The target is an archaeal retropepsin-like domain-containing protein.

Target sequence: MALSYKFKRFRLEDGTYTKRPIIDIILKNDDKSLEFGAILDSGSDITTIPKAVADYLELKTEDKEVEMVGYKGKGKVKQSRITIIFKSKVQRQDEILSRVPVAIMQDPEEQDIIIGTSGVFEHFKIVFNDTKNIILTRLINF

Starting binder: MKRKRKYTVHPTPTPTNAVIVVAKDEDGDVDNFIVPYDPNPPQLKRVIIRGNDWEGEVALVFEPGPVDLYIYFDDGSVIKKRVEL

The two are predicted to dock like this:
């Protein structure tokens, strides 16, 4: 069965609007969880989360900071793993991915949750239906 | 009316240095905003969220729009932040 999400309107710096593929997820670590809107981004290798989100979820992290290079430049991150629950808005089961690699942004002002490819995209067939909706179908792997 | 929005506030655990504001509308769309503050703060006392003609501490349902977040510490200091969700 498939999960369906709508693109959300997002205001650009020049005052015009675009639509971004923002999906509704729960981030979970042990008994801590919280629901978020996250950008689904096929151009990102690893899922990134804000520092406050990792602190709230009490993620265990490596102490070593590493540099991560992305489209918006460089930033310091700490590495961890997290459970991502992809919420169904209809009467069907959620899809759960465990031990997903994440980069925790160390800049305290970082706001975005970005779902990257590693540990996520191999589990779904993902269809972007114009700028209208996004369909995730859980794959039955070998 | 499908314009109602539920606001919840989630301080990070002790020691805490951020508050996460989550807004969920009646269609299930979720937005979030993070208010960081200096590390090693005074003890967190309470968090209040305020909009037009309303205020509350936890799990409120109100009209969409900008809200003011008030973070109170036990030494009497306050951080105010306007949140656009």
């Amino acid at each position: 069965m498939a999960l369906s999400y709508k693109f959300k309107r997002f205001r650009l710096e020049d005052g015009t609007y675009t639509k971004r593929p923002i999906i509704d997820i729960i981030l979970k670590n042990d008994d801590k969880s919280l629901e978020f809107g996250a950008i689904l981004d096929s151009g990102s290798d690893i899922t990134t989360i804000p520092k406050a989100v990792a602190d709230y979820l009490e993620l265990k992290t490596e102490d070593k900071e590493v540099e991560m290079v992305g489209y918006k430049g460089k930033g310091k991150v700490k590495q961890s793993r997290i459970t991502i629950i992809f919420k169904s808005k209809v009467q069907r089961q959620d899809e759960i991915l465990s031990r997903v690699p994440v980069a925790i942004m160390q800049d305290p002002e970082e706001q975005d949750i970005i779902i990257g490819t590693s540990g996520v995209f191999e589990h779904f067939k993902i269809v972007f239906n114009d700028t209208k909706n996004i369909i995730l179908t859980r794959l039955i792997n070998f | 009316m499908k314009r109602k929005r539920k606001y919840t506030v989630h301080p990070t655990p002790t020691p805490t240095n951020a508050v996460i504001v989550v807004a969920k509308d009646e269609d299930g769309d979720v937005d979030n905003f993070i208010v960081p503050y200096d590390p090693n703060p005074p003890q967190l006392k309470r968090v209040i969220i305020r909009g037009n003609d309303w205020e509350g501490e936890v799990a409120l349902v109100f009209e969409p729009g900008p809200v003011d977040l008030y973070i109170y510490f036990d030494d009497g200091s306050v951080i105010k932040k306007r949140v656009e969700l």

All structures and effects on binding described here were predicted by a model, not measured.

## Trial 1: positions 20 and 32

Mutating the starting binder's isoleucine 20 to phenylalanine and asparagine 32 to phenylalanine was predicted to destabilize the complex severely. Ile20 had rested against the target's Leu34, Ala52, Val53 and Tyr56, and Asn32 against its Phe36. The model could not place the variant reliably, perhaps because one or both rings were too bulky.

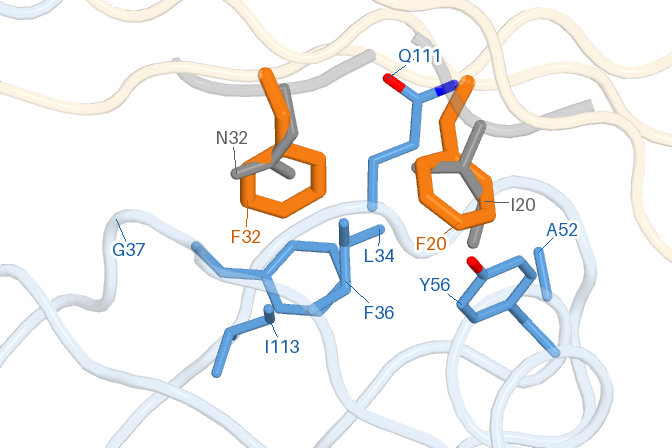
Isoleucine 20 to phenylalanine and asparagine 32 to phenylalanine, with old side chains gray, new ones orange and target residues, including Phe36 and Tyr56, blue. Each close-up shows one of several predicted models, with close polar atoms joined by dashes; the text follows the consensus of the predictions, so the two can differ.

## Trial 2: positions 12 and 33

Changing threonine 12 to phenylalanine and phenylalanine 33 to arginine in the starting binder raised predicted affinity. Position 12 kept target Tyr56 and traded Ala52 and Asp55 for Leu34, a plausible hydrophobic partner for the ring. Position 33 largely let go of target Gln111. The binder's loop residues 14 to 16 gained contacts with target Ala52 and Asp55, while its His10 disengaged. Both mutations were carried forward.

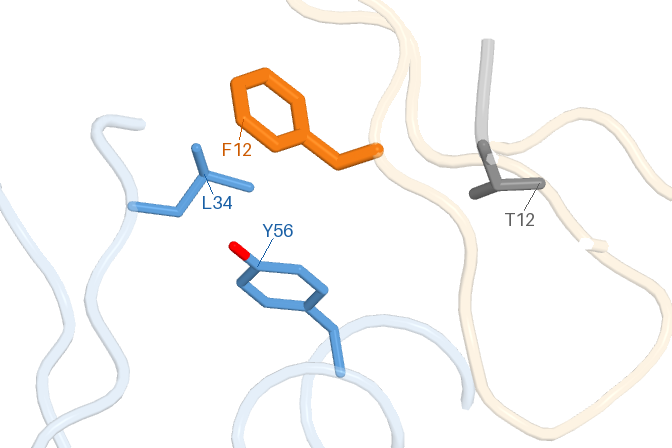
Threonine 12 to phenylalanine beside target Leu34 and Tyr56, with the old binder laid onto the new pose.

## Trial 3: positions 16, 28 and 29

Together, threonine 16 to asparagine, glycine 28 to arginine and aspartate 29 to glutamate were predicted to weaken binding greatly relative to the best design so far. Asn16 preserved a hydrogen bond to target Asp55, but position 29 lost its contact with target Lys8 and the binder shifted. Arg28 lay near target Lys89, where the positive charges may have repelled each other.

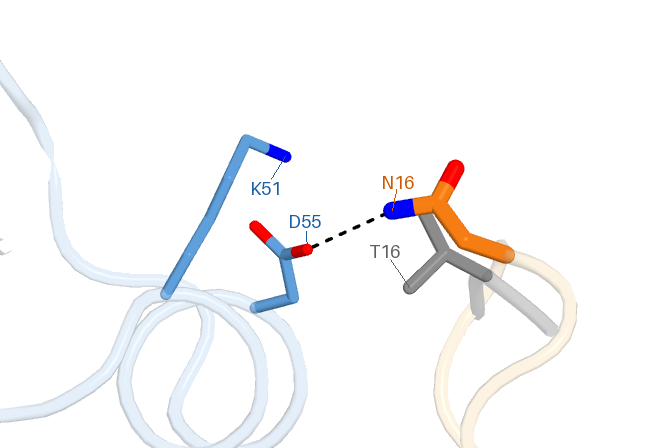
Threonine 16 to asparagine, with target Lys51 and Asp55.

## Trial 4: positions 34 and 50

Isoleucine 34 to lysine and arginine 50 to lysine made the design far less likely to bind, by the model. Ile34 had nestled against the target's Pro50, Ala52 and Gln111, whereas Arg50 only grazed its Phe10. No dependable binding arrangement emerged, possibly because a charge at position 34 suited that largely nonpolar patch poorly.

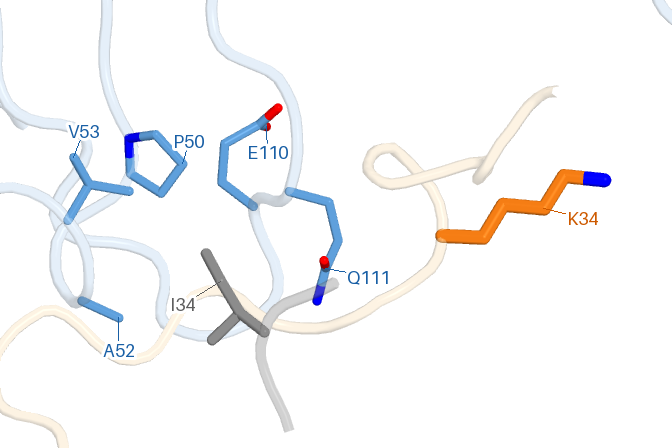
Isoleucine 34 to lysine near target Pro50, Ala52 and Gln111, with the variant laid onto the earlier pose.

## Trial 5: positions 24 and 34

With lysine 24 to threonine and isoleucine 34 to histidine, predicted affinity fell. The binder lost the salt bridge from Lys24 to target Glu35, along with Ile34's packing and its backbone hydrogen bond to target Gln111. It adopted a different pose in which neither new residue made a consistent contact.

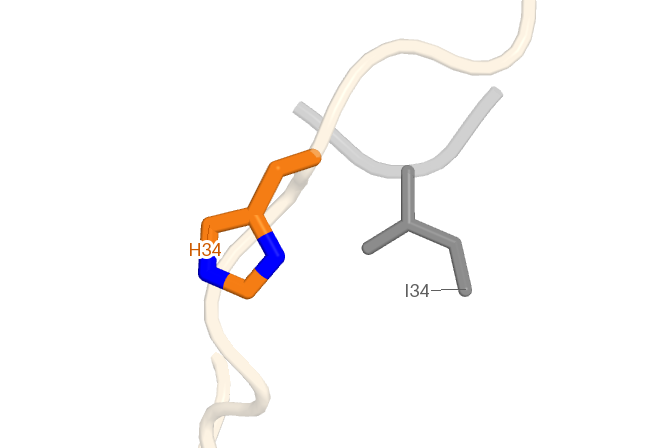
Isoleucine 34 to histidine, with the old binder laid onto the new pose and no target residue close enough to draw.

## Trial 6: positions 18, 33 and 52

The combination of alanine 18 to leucine, arginine 33 to isoleucine and asparagine 52 to glutamate was predicted to diminish binding sharply. The original residues had only brushed the target's Ala52, Gln111 and Arg9, respectively. Such light contacts did not explain why the variant could no longer be positioned with confidence.

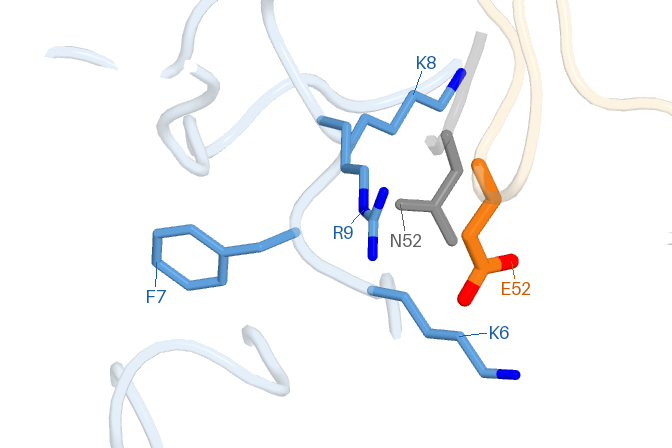
Asparagine 52 to glutamate, with target Lys6, Phe7, Lys8 and Arg9.

## Trial 7: positions 5, 32 and 44

Mutating arginine 5 to lysine, asparagine 32 to glutamine and leucine 44 to threonine was predicted to stabilize the complex. Of these positions, only 32 steadily contacted the target. The longer amide stayed against target Phe36 and kept a hydrogen bond to the target backbone at Gly37, but lost the one at Glu35. These contacts offered no clear reason for the gain. All three mutations were kept.

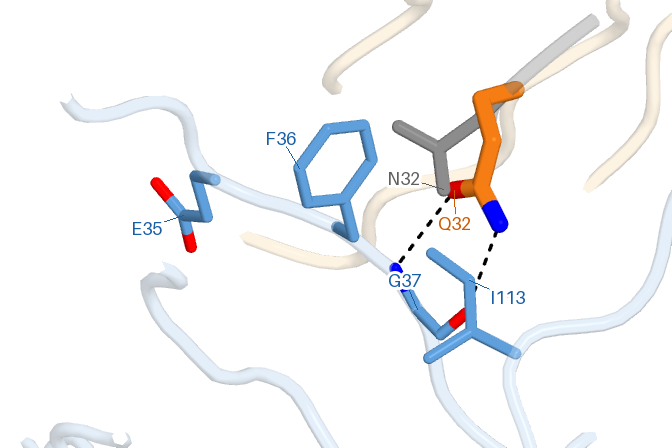
Asparagine 32 to glutamine beside target Glu35, Phe36 and Gly37.

## Trial 8: positions 30 and 32

Valine 30 to alanine with glutamine 32 to tyrosine lowered predicted affinity. The smaller Ala30 gave up packing against target Glu35 and Phe36 and a backbone hydrogen bond to target Asp24. Tyr32 still touched Phe36 and reached target Ile113, but bonded to the target backbone at Gln111 and Ile113 instead of Gly37. The new contacts apparently did not offset the losses.

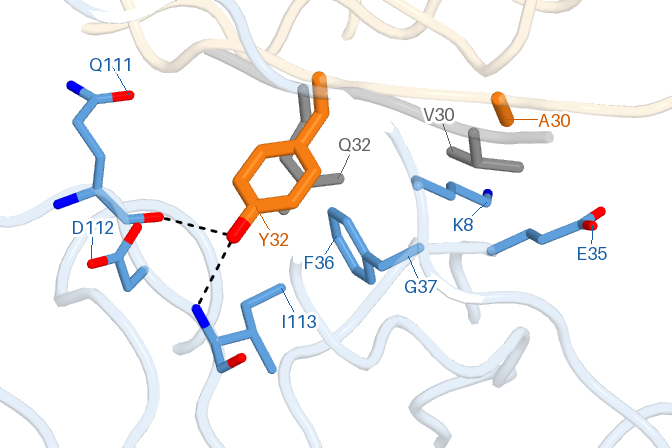
Glutamine 32 to tyrosine and valine 30 to alanine, with target Glu35, Phe36, Gln111 and Ile113.

## Trial 9: positions 29 and 32

Changing aspartate 29 to glycine and glutamine 32 to threonine was predicted to weaken binding substantially. Without a side chain, Gly29 scarcely reached target Lys8. Thr32 remained against target Phe36 but lost the hydrogen bond to Gly37 beside it, perhaps being too short. A new salt bridge between binder Glu55 and target Arg11 did not appear to compensate.

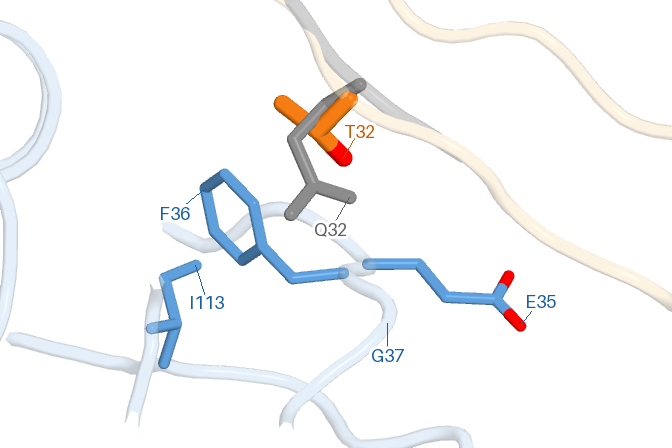
Glutamine 32 to threonine near target Phe36 and Gly37.

## Trial 10: positions 18 and 22

After alanine 18 to isoleucine and valine 22 to arginine, predicted affinity dropped steeply. Ala18 had lightly touched target Ala52, and Val22 target Leu34 and Glu35. The model found no convincing fit for the variant. As in trial 6, a larger residue at position 18 may have lacked room, though neither trial tested that alone.

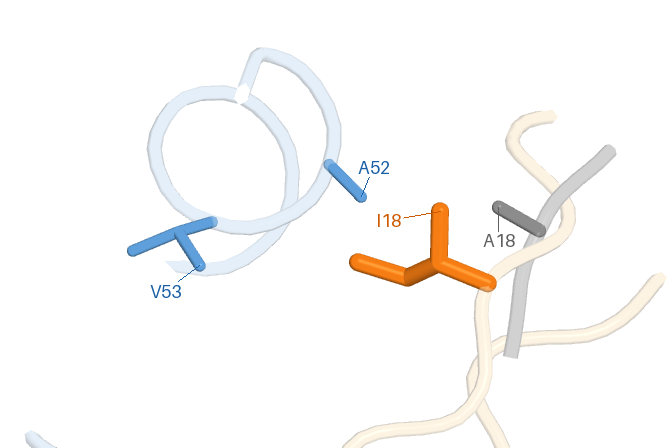
Alanine 18 to isoleucine near target Ala52 and Val53, with the variant laid onto the earlier pose.

## Trial 11: positions 14 and 33

Threonine 14 to aspartate and arginine 33 to lysine left the design less likely to bind, by the model. Thr14 had leaned on target Ala52 and Tyr56, whereas Asp14 sat near target Asp55, suggesting repulsion between the acids. Lys33, like the arginine before it, only skimmed target Gln111.

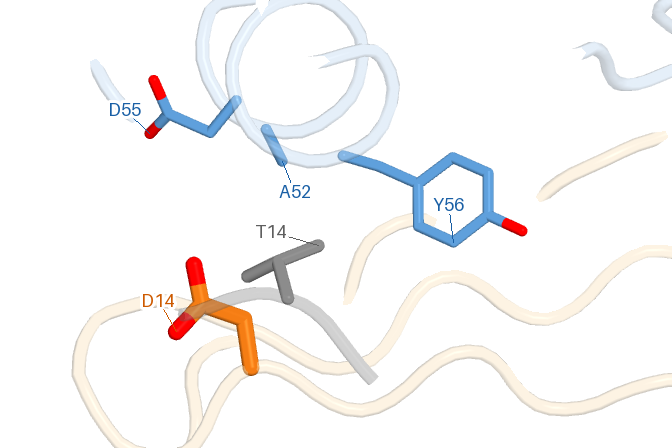
Threonine 14 to aspartate, with target Ala52, Asp55 and Tyr56.

## Trial 12: positions 12, 15 and 34

Combining phenylalanine 12 to glutamate, proline 15 to isoleucine and isoleucine 34 to serine was predicted to destabilize the complex greatly. Phe12 had covered target Leu34 and Tyr56, Pro15 had met target Asp55, and Ile34 had occupied the patch around target Pro50. The variant's placement was uncertain, plausibly because hydrophobic anchors had become charged or polar.

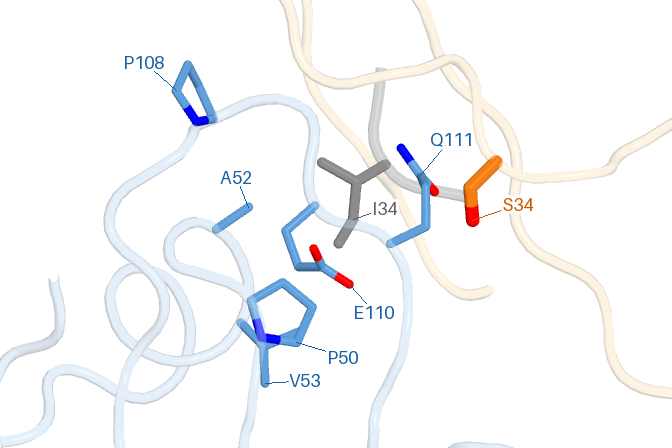
Isoleucine 34 to serine near target Pro50, Ala52 and Gln111, with the variant laid onto the earlier pose.

## Trial 13: positions 32 and 34

Glutamine 32 to methionine and isoleucine 34 to tyrosine brought a large fall in predicted affinity, and the model settled on no reliable complex. Methionine lacked the amide that had bonded to target Gly37, and tyrosine may have been too large for the space by target Pro50 and Ala52.

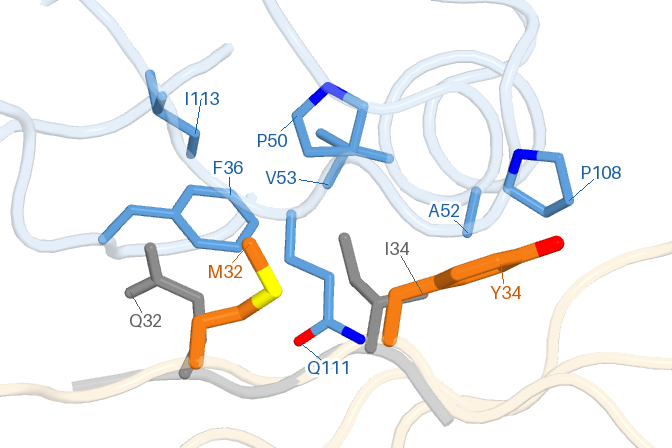
Isoleucine 34 to tyrosine and glutamine 32 to methionine, with target Phe36, Pro50, Ala52 and Gln111.

## Trial 14: positions 20 and 32

Mutating isoleucine 20 to methionine and glutamine 32 to glutamate was predicted to diminish binding severely, leaving the binder without a well-defined position. Flexible methionine may have fitted target Ala52, Val53 and Tyr56 less snugly than branched isoleucine. Glutamate, although shaped like glutamine, could not donate a hydrogen bond, which may have mattered at target Gly37.

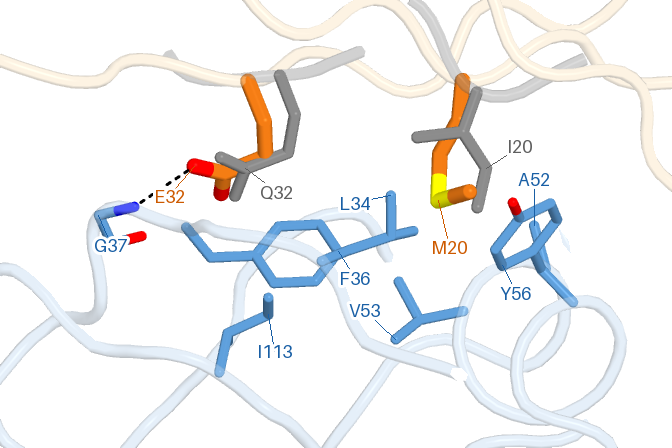
Isoleucine 20 to methionine and glutamine 32 to glutamate, with target Phe36, Gly37, Val53 and Tyr56.

## Trial 15: positions 30 and 36

With valine 30 to asparagine and proline 36 to tyrosine, the model rated binding much less likely. Polar Asn30 lost valine's backbone hydrogen bonds to target Lys8 and Asp24 and its packing against target Phe36. The binder's Tyr36 gained packing against target Ala52 and Pro108, but its Ile20 lost Ala52, so the added contact may have come at the expense of existing ones.

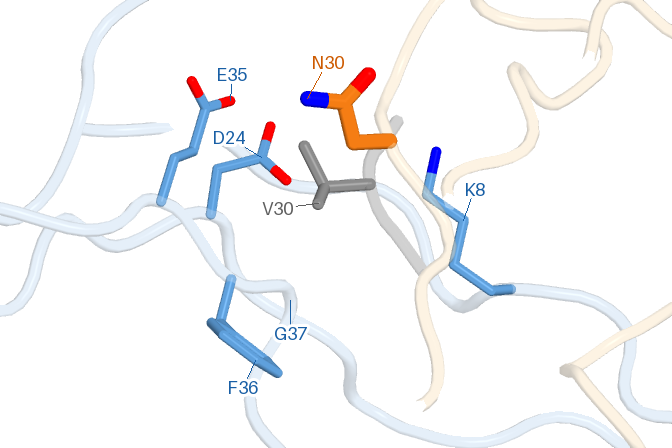
Valine 30 to asparagine among target Lys8, Asp24, Glu35 and Phe36.

## Trial 16: positions 24, 33 and 34

Lysine 24 to glutamate, arginine 33 to lysine and isoleucine 34 to valine were together predicted to weaken binding sharply. No trustworthy pose was found. The charge reversal at position 24 probably turned a salt bridge with target Glu35 into repulsion, while valine offered less surface to target Pro50. Position 33 had made little contact beforehand.

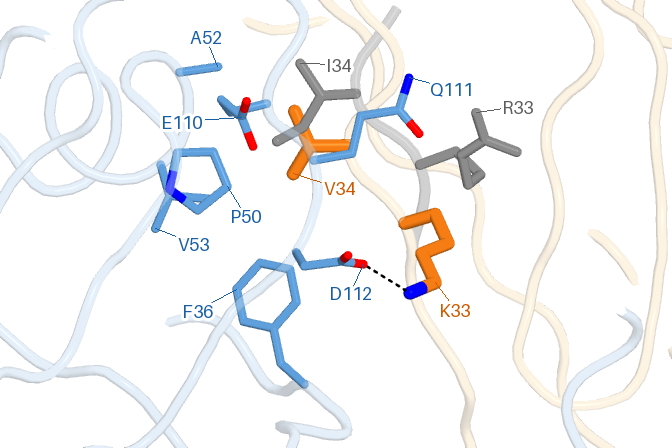
Isoleucine 34 to valine and arginine 33 to lysine, with target Pro50, Ala52 and Gln111.

## Trial 17: positions 30 and 53

Changing valine 30 to leucine and aspartate 53 to leucine greatly reduced predicted affinity. Leu30 still lay against target Glu35 and Phe36, but its backbone no longer bonded to target Lys8 and Asp24. Binder position 53 lost its salt bridge with target Arg9, and the pose moved. Either loss could have contributed.

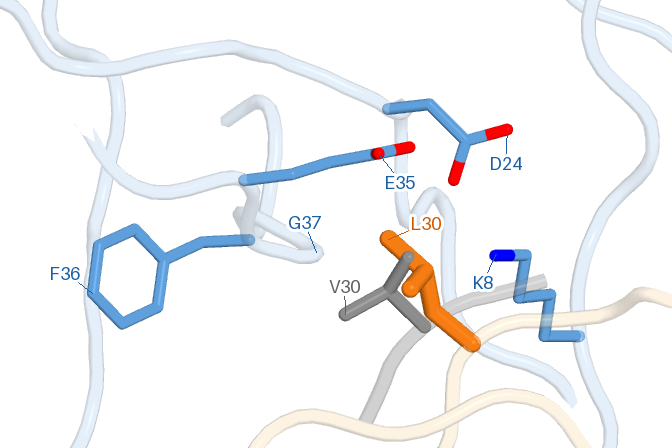
Valine 30 to leucine among target Lys8, Asp24, Glu35 and Phe36.

## Trial 18: positions 12 and 31

Phenylalanine 12 to leucine with aspartate 31 to serine was predicted to boost binding. Leu12 kept target Tyr56 and exchanged target Leu34 for Ala52. Binder His10 regained Leu34 and Tyr56, perhaps because the smaller leucine left it room. Position 31 had no persistent target contact before or after, though an effect of removing its charge could not be excluded. Both mutations were kept.

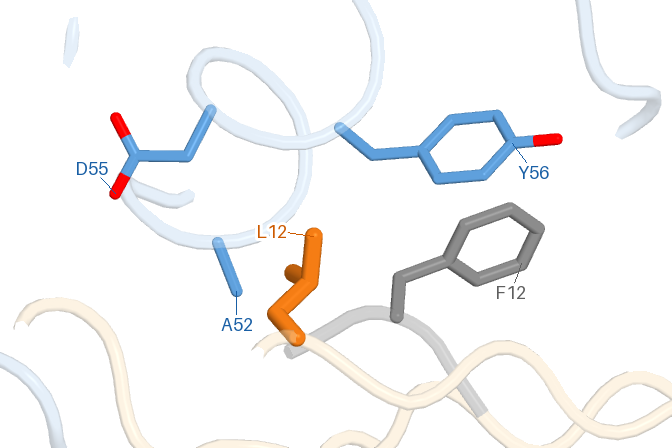
Phenylalanine 12 to leucine beside target Ala52, Asp55 and Tyr56, with the old binder laid onto the new pose.

## The final design

Trial 18 gave the best design overall, predicted to bind far more strongly than the start. It carried arginine 5 to lysine, threonine 12 to leucine, aspartate 31 to serine, asparagine 32 to glutamine, phenylalanine 33 to arginine and leucine 44 to threonine.

Final binder: MKRKKKYTVHPLPTPTNAVIVVAKDEDGDVSQRIVPYDPNPPQTKRVIIRGNDWEGEVALVFEPGPVDLYIYFDDGSVIKKRVEL

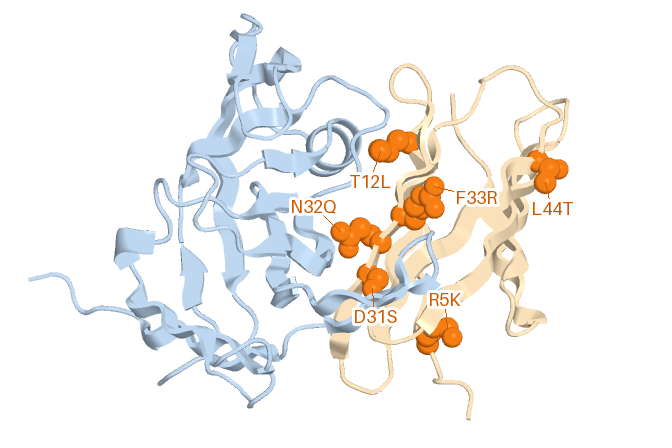
The final complex, with the target pale blue, the binder pale orange and side chains that differ from the start as orange spheres.

## What the target wants

Because every trial combined mutations, preferences at single positions remained inferences. The predictions favored medium-sized hydrophobic residues, the binder's Leu12 and Ile20, against the target helix bearing Ala52 and Tyr56, with binder His10 alongside. On the binder's third strand, they favored Val30 against target Phe36, an uncharged amide at position 32 bonding to the backbone of target Gly37, and Ile34 against target Pro50.

Around this core, the favored design paired opposite charges: binder Lys24 with target Glu35, binder Asp29 with target Lys8 and Lys89, and binder Asp53 and Glu55 with target Arg9 and Arg11, respectively.

The predictions disfavored every variant that replaced the binder's Ile20, Lys24, Asp29, Val30 or Ile34, enlarged its Ala18 or removed the amide at position 32. They also argued against placing an acid beside target Asp55 or a base beside target Lys89.